# Designing a minibinder against a Paenibacillus ImmA/IrrE family metallo-endopeptidase

Target sequence: MDKFIQKIVRKHRTNCPFSLAARLNITITYEDLGQTTNGFFCRRLRRNYIVLHYDAPYQQQRFTCAHEIGHFFFDKGTSYFMLEQNTLQLPAKFEHRANRFAVHLLSFGNQIEPGETITEFCLKHGIPINMHRYLEYFFPVQNKAFF

Starting binder: MDLEIYVYSDKANSEKVLKVLLKILRAILEELSSSSDEEEIEEEEEFVERVEKIYKEFEKKKR

Structure prediction before any mutation:
């Protein structure tokens, strides 16, 4: 993940998800998706869209945008079966790689400072606290599995 | 390959997501109608109708 993020940020000269989406030719719109939906990504006829829930806090919209760019890069062809069934299914389980991408994009170029907690780091960079598990690449586990 | 969609939600409101999806698909159709051949336009029209039928099914399953 880190080598890919470095390549993307260097190529596009930004780690801002909104700026990155624009440079990738992804259209961002804001719509009422209901209280429990953060956003969605869709691709049709080489046209890419990120839809963000219009009434979400800015940092939630920003993380969601980064998450959906993860789908743009990594999850090609995983949803085409919906059309074969003539039904739209909204899978909740294919989020792991997109979350890792979002966390690594938003934290790019930053390290935890002396005395800073993981919680403080997440809040500073607009990363949901429950996404801290994707920061393990910056914090090696003290108890290695060699035992 | 026809449509890729990935919803970020613990519990998606499928009706609202599909409503917005249809808005996007109709915008694409409008763009094609000004700059594309009749076969491509007709294929997108059929696709929009197919998705609209799915939306109506979810609308009927409203609480």
């Amino acid at each position: 993940m880190d080598k890919f993020i470095q390549k993307i940020v260097r190529k596009h000269r930004t780690n801002c998800p909104f700026s990155l989406a624009a440079r990738l030719n992804i259209t961002i719109t804001y719509e009422d998706l209901g209280q429990t939906t953060n956003g969605f990504f869709c691709r049709r006829l080489r046209r890419n869209y990120i839809v963000l829930h219009y009434d979400a806090p800015y940092q939630q919209q920003r993380f969601t945008c980064a998450h959906e760019i993860g789908h743009f890069f990594f999850d090609k062809g995983t949803s085409y079966f919906m059309l074969e069934q003539n039904t739209l299914q909204l899978p909740a389980k294919f989020e792991h790689r997109a979350n890792r991408f979002a966390v690594h994009l938003l934290s790019f170029g930053n390290q935890i400072e002396p005395g800073e907690t993981i919680t403080e780091f997440c809040l500073k960079h607009g990363i949901p606290i429950n996404m801290h598990r994707y920061l393990e690449y910056f914090f090696p586990v003290q108890n290695k599995a060699f035992f | 390959m026809d449509l890729e969609i990935y919803v970020y939600s613990d519990k998606a409101n499928s009706e609202k997501v599909l409503k917005v999806l249809l808005k996007i698909l109709r915008a694409i159709l409008e763009e094609l109608s000004s700059s594309s051949d009749e076969e491509e336009i007709e294929e997108e029209e059929e696709f929009v109708e197919r998705v609209e039928k799915i939306y109506k099914e979810f609308e009927k399953k409203k609480r």

All structures and verdicts on binding here come from computation, not measurement.

## Mutant 1

What do Glu4Ser, Tyr6Arg, Val7Ala and Glu31Asp do? On the binder's strand, Glu4 salt-bridges target Arg43, Tyr6 packs against target Phe41 and His71, and Val7 meets target Phe40. Glu31, in binder helix 1, pairs with target Arg47.

The mutant is a poorer predicted binder. Asp31 keeps its salt bridge and Arg6 gains one to target Asp75, but lost packing at positions 4, 6 and 7 probably outweighs this.

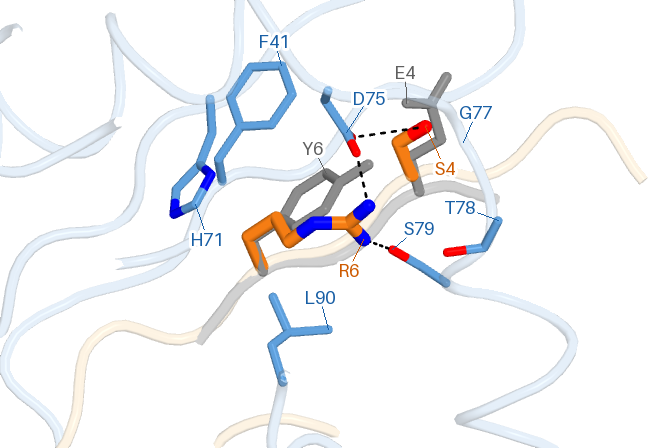
Tyr6Arg and Glu4Ser near target Phe41, His71 and Asp75, with old side chains gray, new ones orange and target residues blue. Each close-up shows one of several predicted models, with close polar atoms joined by dashes; only those that persist from model to model count as bonds in the text.

## Mutant 2

Strand residue Val7 rests on target Phe40, while Leu3 and loop residue Asp10 only graze the target. How do Leu3His, Val7Glu and Asp10Val fare?

They are expected to hurt badly. The binder shifts, and neither His3 nor Glu7 holds a contact. A charge probably suits the phenylalanine surface poorly.

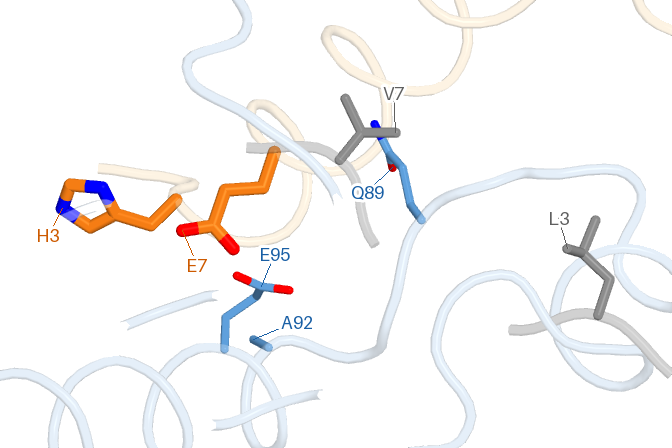
Val7Glu and Leu3His with target Gln89, Ala92 and Glu95, the old binder overlaid on the new pose.

## Mutant 3

The strand's Tyr8 lies against target Asn38, Phe63, Thr64 and His67. What follows from Tyr8Glu with Ser14Phe, Leu21Trp and Leu32Ile, at helix 1 sites with little target contact?

A poorer predicted binder results. Phe14 reaches target Leu88 and Trp21 target Cys42, but Glu8 disengages and the binder moves, suggesting that the ring was an anchor.

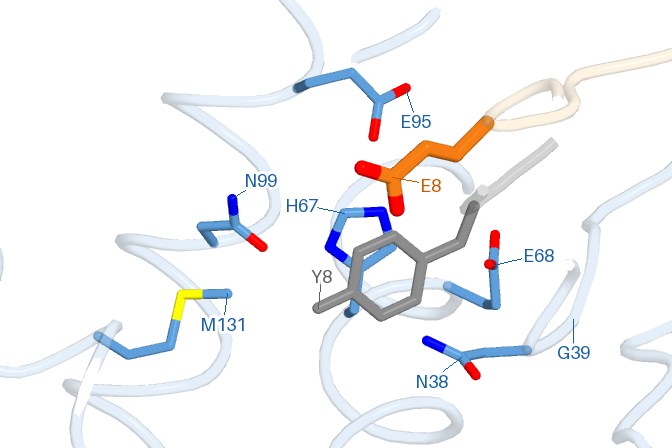
Tyr8Glu near target Asn38, His67 and Glu68.

## Mutant 4

Strand residue Leu3 brushes target Arg44 and Leu83, loop residue Ala12 brushes target Thr37, and Glu43 in helix 2 has no steady partner. What about Leu3Phe, Ala12Val and Glu43Ser?

This is a better predicted binder and becomes the parent. Phe3 packs against target Arg44 and Leu83, and Val12 against target Leu88 and Gln89. Both larger hydrophobic groups plausibly fill unused space.

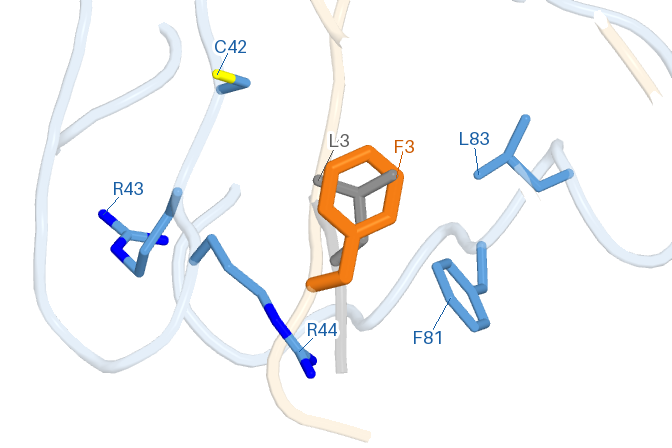
Leu3Phe beside target Arg44 and Leu83.

## Mutant 5

What happens with Asp2Thr, Lys11Thr, Glu44Ile and Ile54Val? In the binder's loops, Asp2 bonds to target Arg44 and Leu45, and Lys11 to target Thr36. In helix 2, Glu44 pairs with target Arg44 and Ile54 touches target Leu83.

The mutations are expected to hurt greatly. Thr11 still engages target Thr36, but the other three lose their contacts, probably loosening the hold around target Arg44.

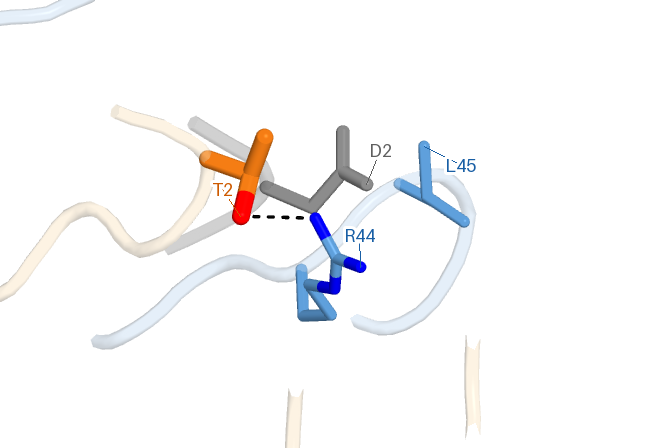
Asp2Thr beside target Arg44 and Leu45.

## Mutant 6

Met1 skims target Phe81, Glu4 pairs with target Arg43, Tyr8 meets target His67, and Val12 meets target Leu88. How do Met1Ser, Glu4Ala, Tyr8Phe and Val12Pro compare?

Predicted binding is about unchanged, and the parent stays. Ala4 keeps its backbone bond, and Phe8 and Pro12 preserve the packing. The salt bridge and tyrosine hydroxyl appear dispensable.

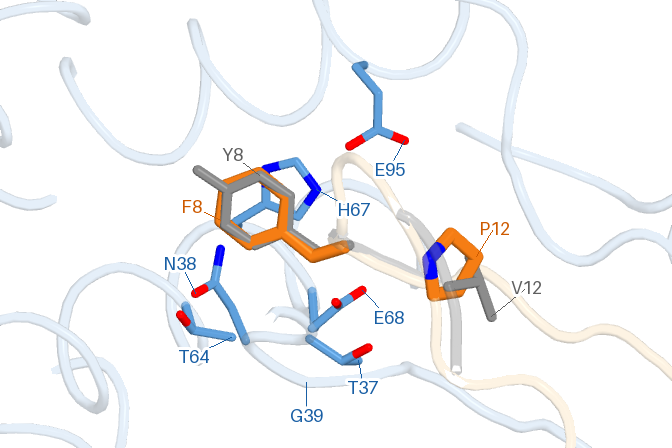
Tyr8Phe and Val12Pro with target Thr37, Asn38 and His67.

## Mutant 7

What comes of Lys11Arg, Val12Ala, Leu25Arg and Phe47Trp? Lys11 bonds to target Thr36, Val12 covers target Leu88 and Gln89, and helical Leu25 and Phe47 lean on target Arg44.

The mutant is a much poorer predicted binder. Arg11 and Trp47 keep their partners, while Ala12 and Arg25 lose theirs. Alanine is probably too short, and target Arg44 may repel Arg25.

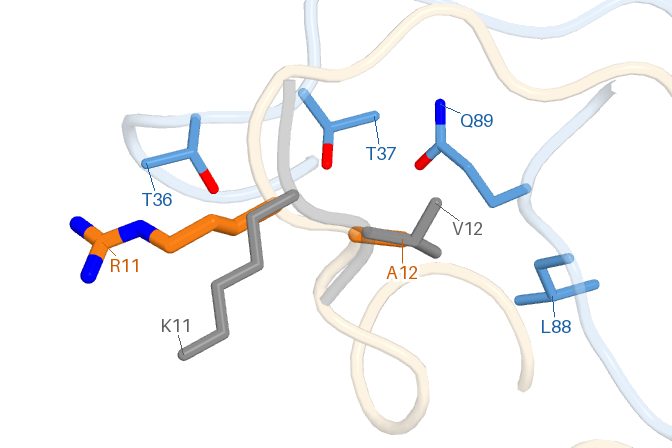
Val12Ala and Lys11Arg near target Thr36, Leu88 and Gln89.

## Mutant 8

Glu4 engages target Arg43, Val12 engages target Leu88, and Leu32 skirts target Leu45. What is the effect of Glu4Pro, Val12Phe and Leu32Met?

They are expected to hurt considerably. Met32 gains packing, but Phe12 scarcely reaches the target and may not fit. Pro4 retains a backbone bond, yet lacks an amide hydrogen and may distort the strand.

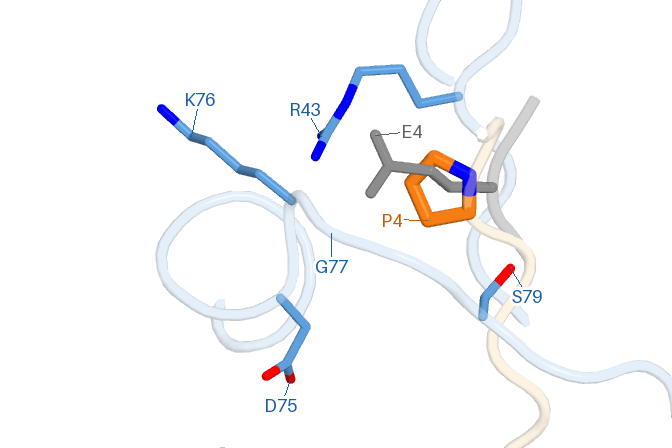
Glu4Pro beside target Arg43.

## Mutant 9

Ser9, on the strand, hydrogen-bonds to target Thr36 and Thr37. Along helix 1, Val20, Ile28 and Glu31 meet target Val51, Tyr49 and Arg47, respectively. How do Ser9Gln, Val20Phe, Ile28Gln and Glu31Gln perform?

They give a far poorer predicted binder. Each glutamine makes hydrogen bonds, but these apparently cannot offset losing the salt bridge at 31, the packing on target Val51 and Tyr49, and Ser9's bonds.

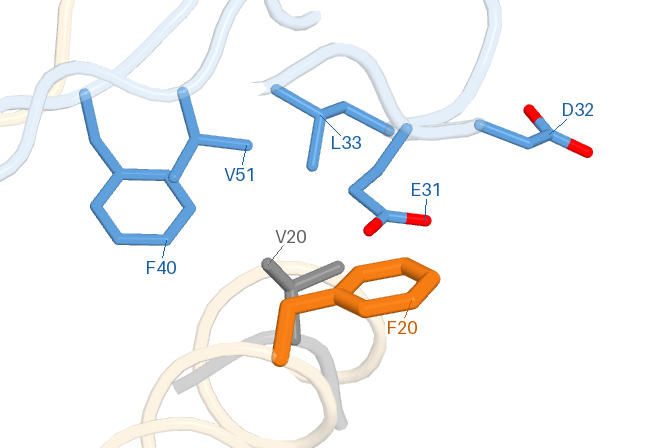
Val20Phe near target Leu33, Phe40 and Val51.

## Mutant 10

What if the strand takes Ile5Ala, Tyr6Lys and Ser9Arg? Ile5 touches target Phe40, Cys42 and Leu88, Tyr6 target Phe41 and His71, and Ser9 target Thr37.

This is expected to hurt substantially. Lys6 keeps tyrosine's partners, but Ala5 loses its packing and Arg9 its hydrogen bonds. The strand probably fits less snugly.

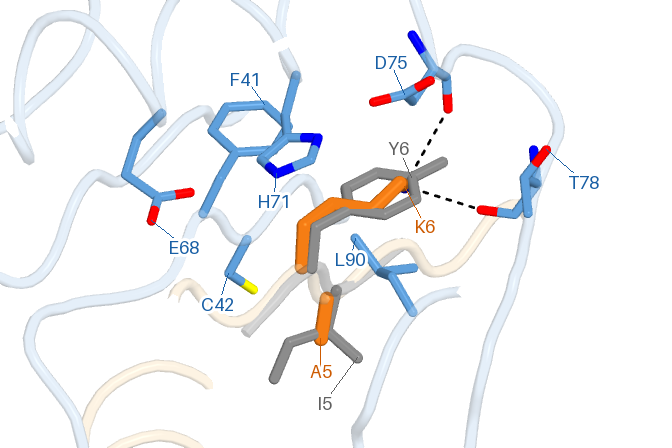
Tyr6Lys and Ile5Ala near target Phe41, Cys42 and His71.

## Mutant 11

In helix 1, Val17 and Ile24 both rest against target Phe40, while Phe47 in helix 2 meets target Arg44. What do Val17Leu, Ile24Pro and Phe47Tyr bring?

The mutant is a far poorer predicted binder, with no reliable placement on the target. A mid-helix proline may disrupt the fold.

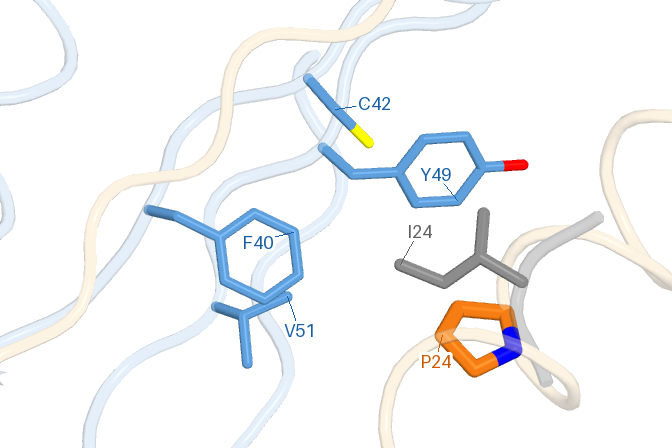
Ile24Pro near target Phe40 and Tyr49, overlaid on the parent's pose.

## Mutant 12

Ser9 and Asp10 bond to target Thr36, and loop residue Asn13 grazes target Thr37. What changes with Ser9Ala, Asp10Ser and Asn13Asp?

The mutant is an about equal predicted binder, so the parent is retained. Ala9 loses its hydrogen bonds, but new ones from Ser10 to target Thr36 and Asp13 to target Thr37 may compensate.

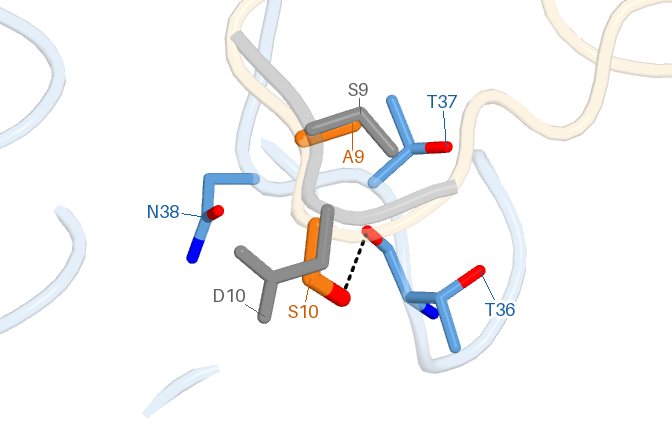
Ser9Ala and Asp10Ser beside target Thr36 and Thr37.

## Mutant 13

How do Tyr8Val, Ser9Pro and Glu44Arg fare? Tyr8 pairs its backbone with target Asn38 and Gly39, Ser9 bonds to target Thr37, and Glu44 salt-bridges target Arg44.

They are expected to hurt severely. All those bonds disappear, and the binder's Arg44 touches target Leu45 instead. Losing the ring and adding proline probably unseat the strand's end.

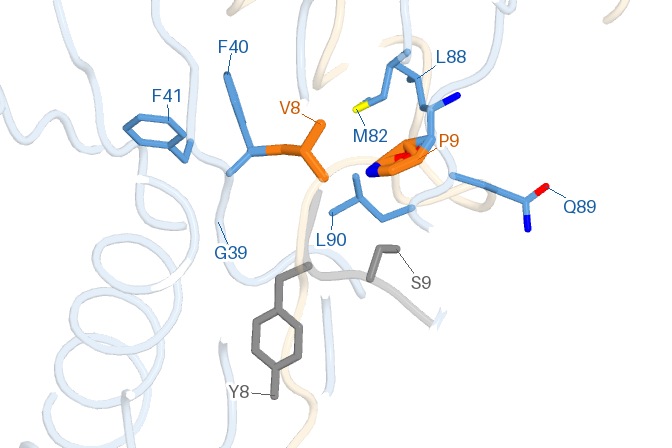
Tyr8Val and Ser9Pro near target Gly39, Gln89 and Leu90, the old binder overlaid on the new pose.

## Mutant 14

Val12, Leu25 and Glu31 contact target Leu88, Arg44 and Arg47, respectively, while Asn13 skims target Thr37. What follows from Val12Thr, Asn13Phe, Leu25Asp and Glu31Leu?

A much poorer predicted binder emerges, without a trustworthy docked position. Making two hydrophobic contacts polar and removing a salt bridge could both contribute.

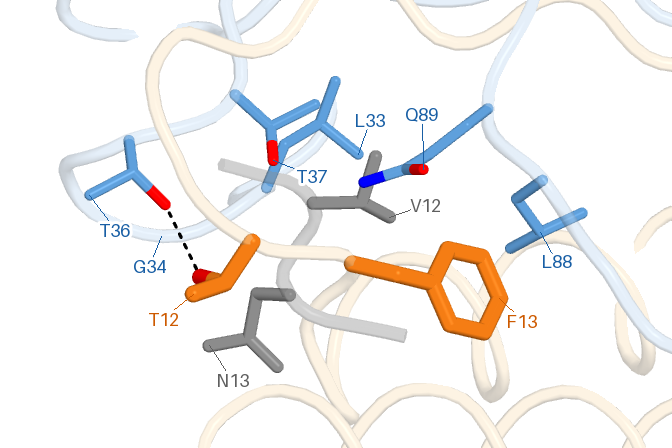
Val12Thr and Asn13Phe near target Thr37, Leu88 and Gln89.

## Mutant 15

Leu21 brushes target Phe40 and Cys42. In helix 2, Arg50 has no steady partner and Phe58 grazes target Asn86. What do Leu21Asn, Arg50Glu and Phe58Trp do?

They are expected to hurt heavily, and the complex becomes uncertain. Interface contacts do not explain this, though Asn21 may disturb the binder's core.

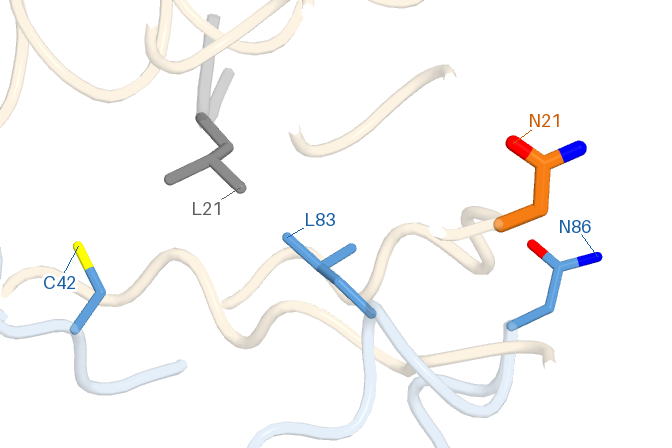
Leu21Asn near target Cys42, overlaid on the parent's pose.

## Mutant 16

What about Glu4Arg, Tyr8Lys, Lys16Tyr and Phe47Tyr? Glu4 and helical Lys16 salt-bridge target Arg43 and Asp32, respectively. Tyr8 meets target His67, and Phe47 target Arg44.

This is a far poorer predicted binder, lacking any dependable pose. Likely causes include losing the ring at 8 and placing Arg4 opposite a target arginine.

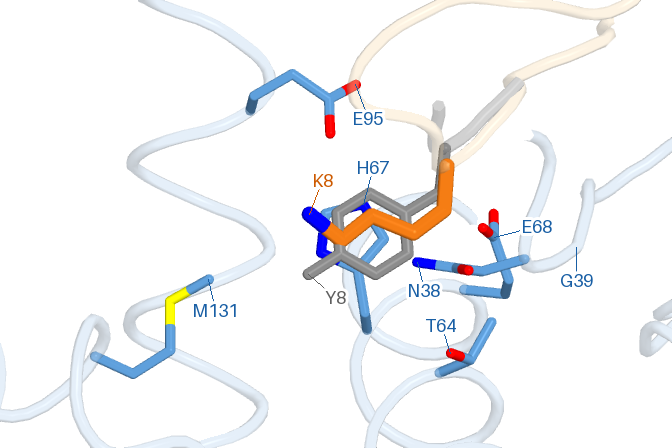
Tyr8Lys near target Asn38, His67 and Glu68.

## Mutant 17

Asp2 bonds to target Arg44 and Leu45, Glu4 pairs with target Arg43, Ile5 covers target Phe40 and Cys42, and Phe47 meets target Arg44. How do Asp2Glu, Glu4Asp, Ile5Leu and Phe47Leu compare?

They are expected to help, and this mutant becomes the parent. Glu2 adds hydrogen bonds to the backbone of target Leu45 and Arg46. Asp4 keeps its salt bridge and bonds to target Gly77, Leu5 bonds to target Ser79, and Leu47 still packs. The adjusted lengths may suit these polar sites, though no mutation is tested alone.

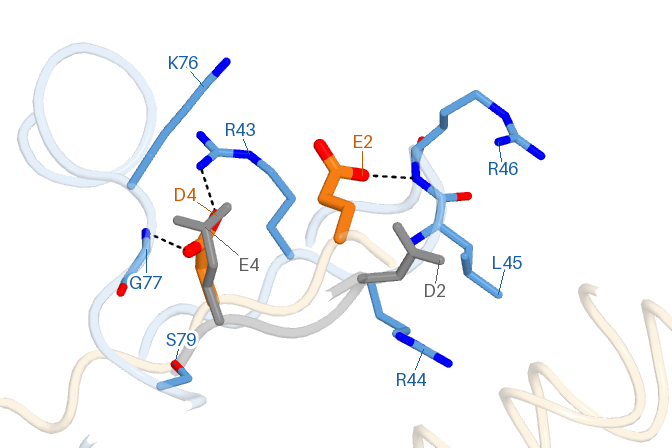
Glu4Asp and Asp2Glu near target Arg43, Leu45, Arg46 and Gly77.

## Mutant 18

Tyr8 packs against target Phe63, Thr64 and His67, and Ile24 and Ile28 against target Tyr49. What results from Tyr8Asn, Ile24Lys and Ile28Tyr?

The mutant is a much poorer predicted binder. Asn8 keeps the backbone pairing but loses target Phe63 and Thr64, Lys24 leaves target Phe40, and Tyr28 leaves target Tyr49. New hydrogen bonds seemingly cannot replace that packing.

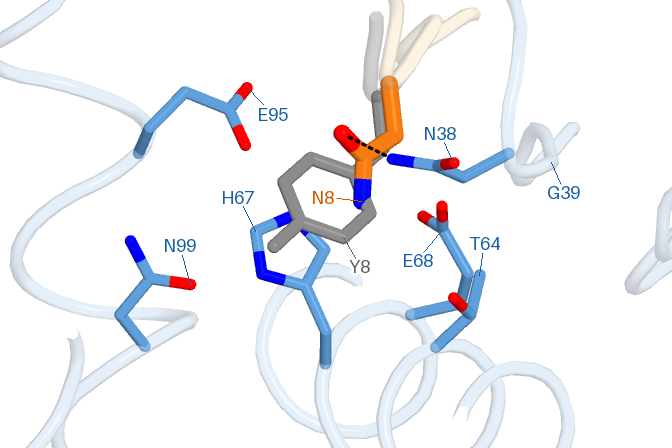
Tyr8Asn near target Asn38, Thr64 and His67.

## Mutant 19

What do Tyr6Ser, Asp10Asn, Ile24Val and Glu44Asp do? Tyr6 contacts target Phe41, His71, Asp75 and Thr78. Asp10, Ile24 and Glu44 meet target Thr36, Phe40 and Arg44, respectively.

They are expected to hurt markedly. Asn10 and Asp44 keep their bonds, but Ser6 packs only against target His71 and Val24 loses target Phe40. Both are probably too small.

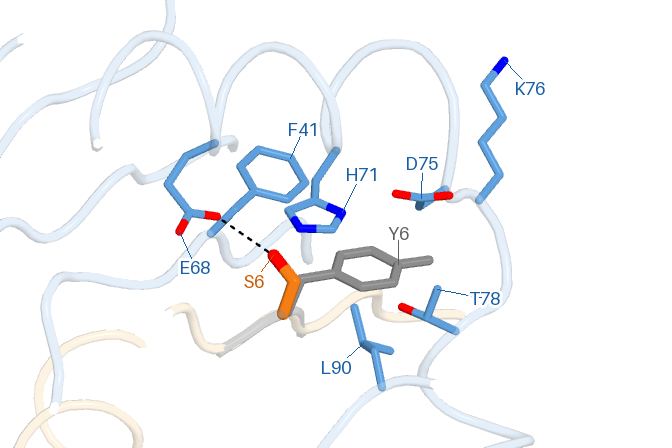
Tyr6Ser near target Phe41, His71 and Asp75.

## What the predictions favor

The best design is mutant 17, which includes mutant 4's mutations and is a far better predicted binder than the start.

Final binder: MEFDLYVYSDKVNSEKVLKVLLKILRAILEELSSSSDEEEIESEEELVERVEKIYKEFEKKKR

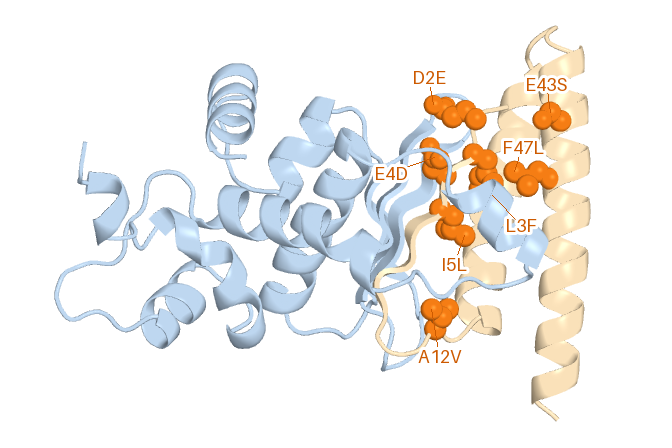
The final complex, with the target pale blue, the binder pale orange and side chains that differ from the start as orange spheres.

The predictions favor a binder strand paired with target Asn38 through Arg43, carrying Tyr6 against target Phe41 and His71, and tyrosine or phenylalanine at 8 against target Phe63 and His67. They also favor phenylalanine at 3, a small residue at 9, and valine or proline at 12 against target Leu88.

Aliphatic side chains at binder positions 5, 7, 17, 20, 24 and 28 cover the patch around target Phe40 and Tyr49. Acids at 2, 4, 31 and 44 suit the arginine-rich stretch from target Arg43 to Arg47, although alanine is tolerated at 4.

Because mutations come in groups, individual effects remain inferences. Still, the predictions argue against removing the rings at 6 and 8, making hydrophobic contacts polar, placing arginine opposite the target's arginines, and putting proline in the strand or mid-helix.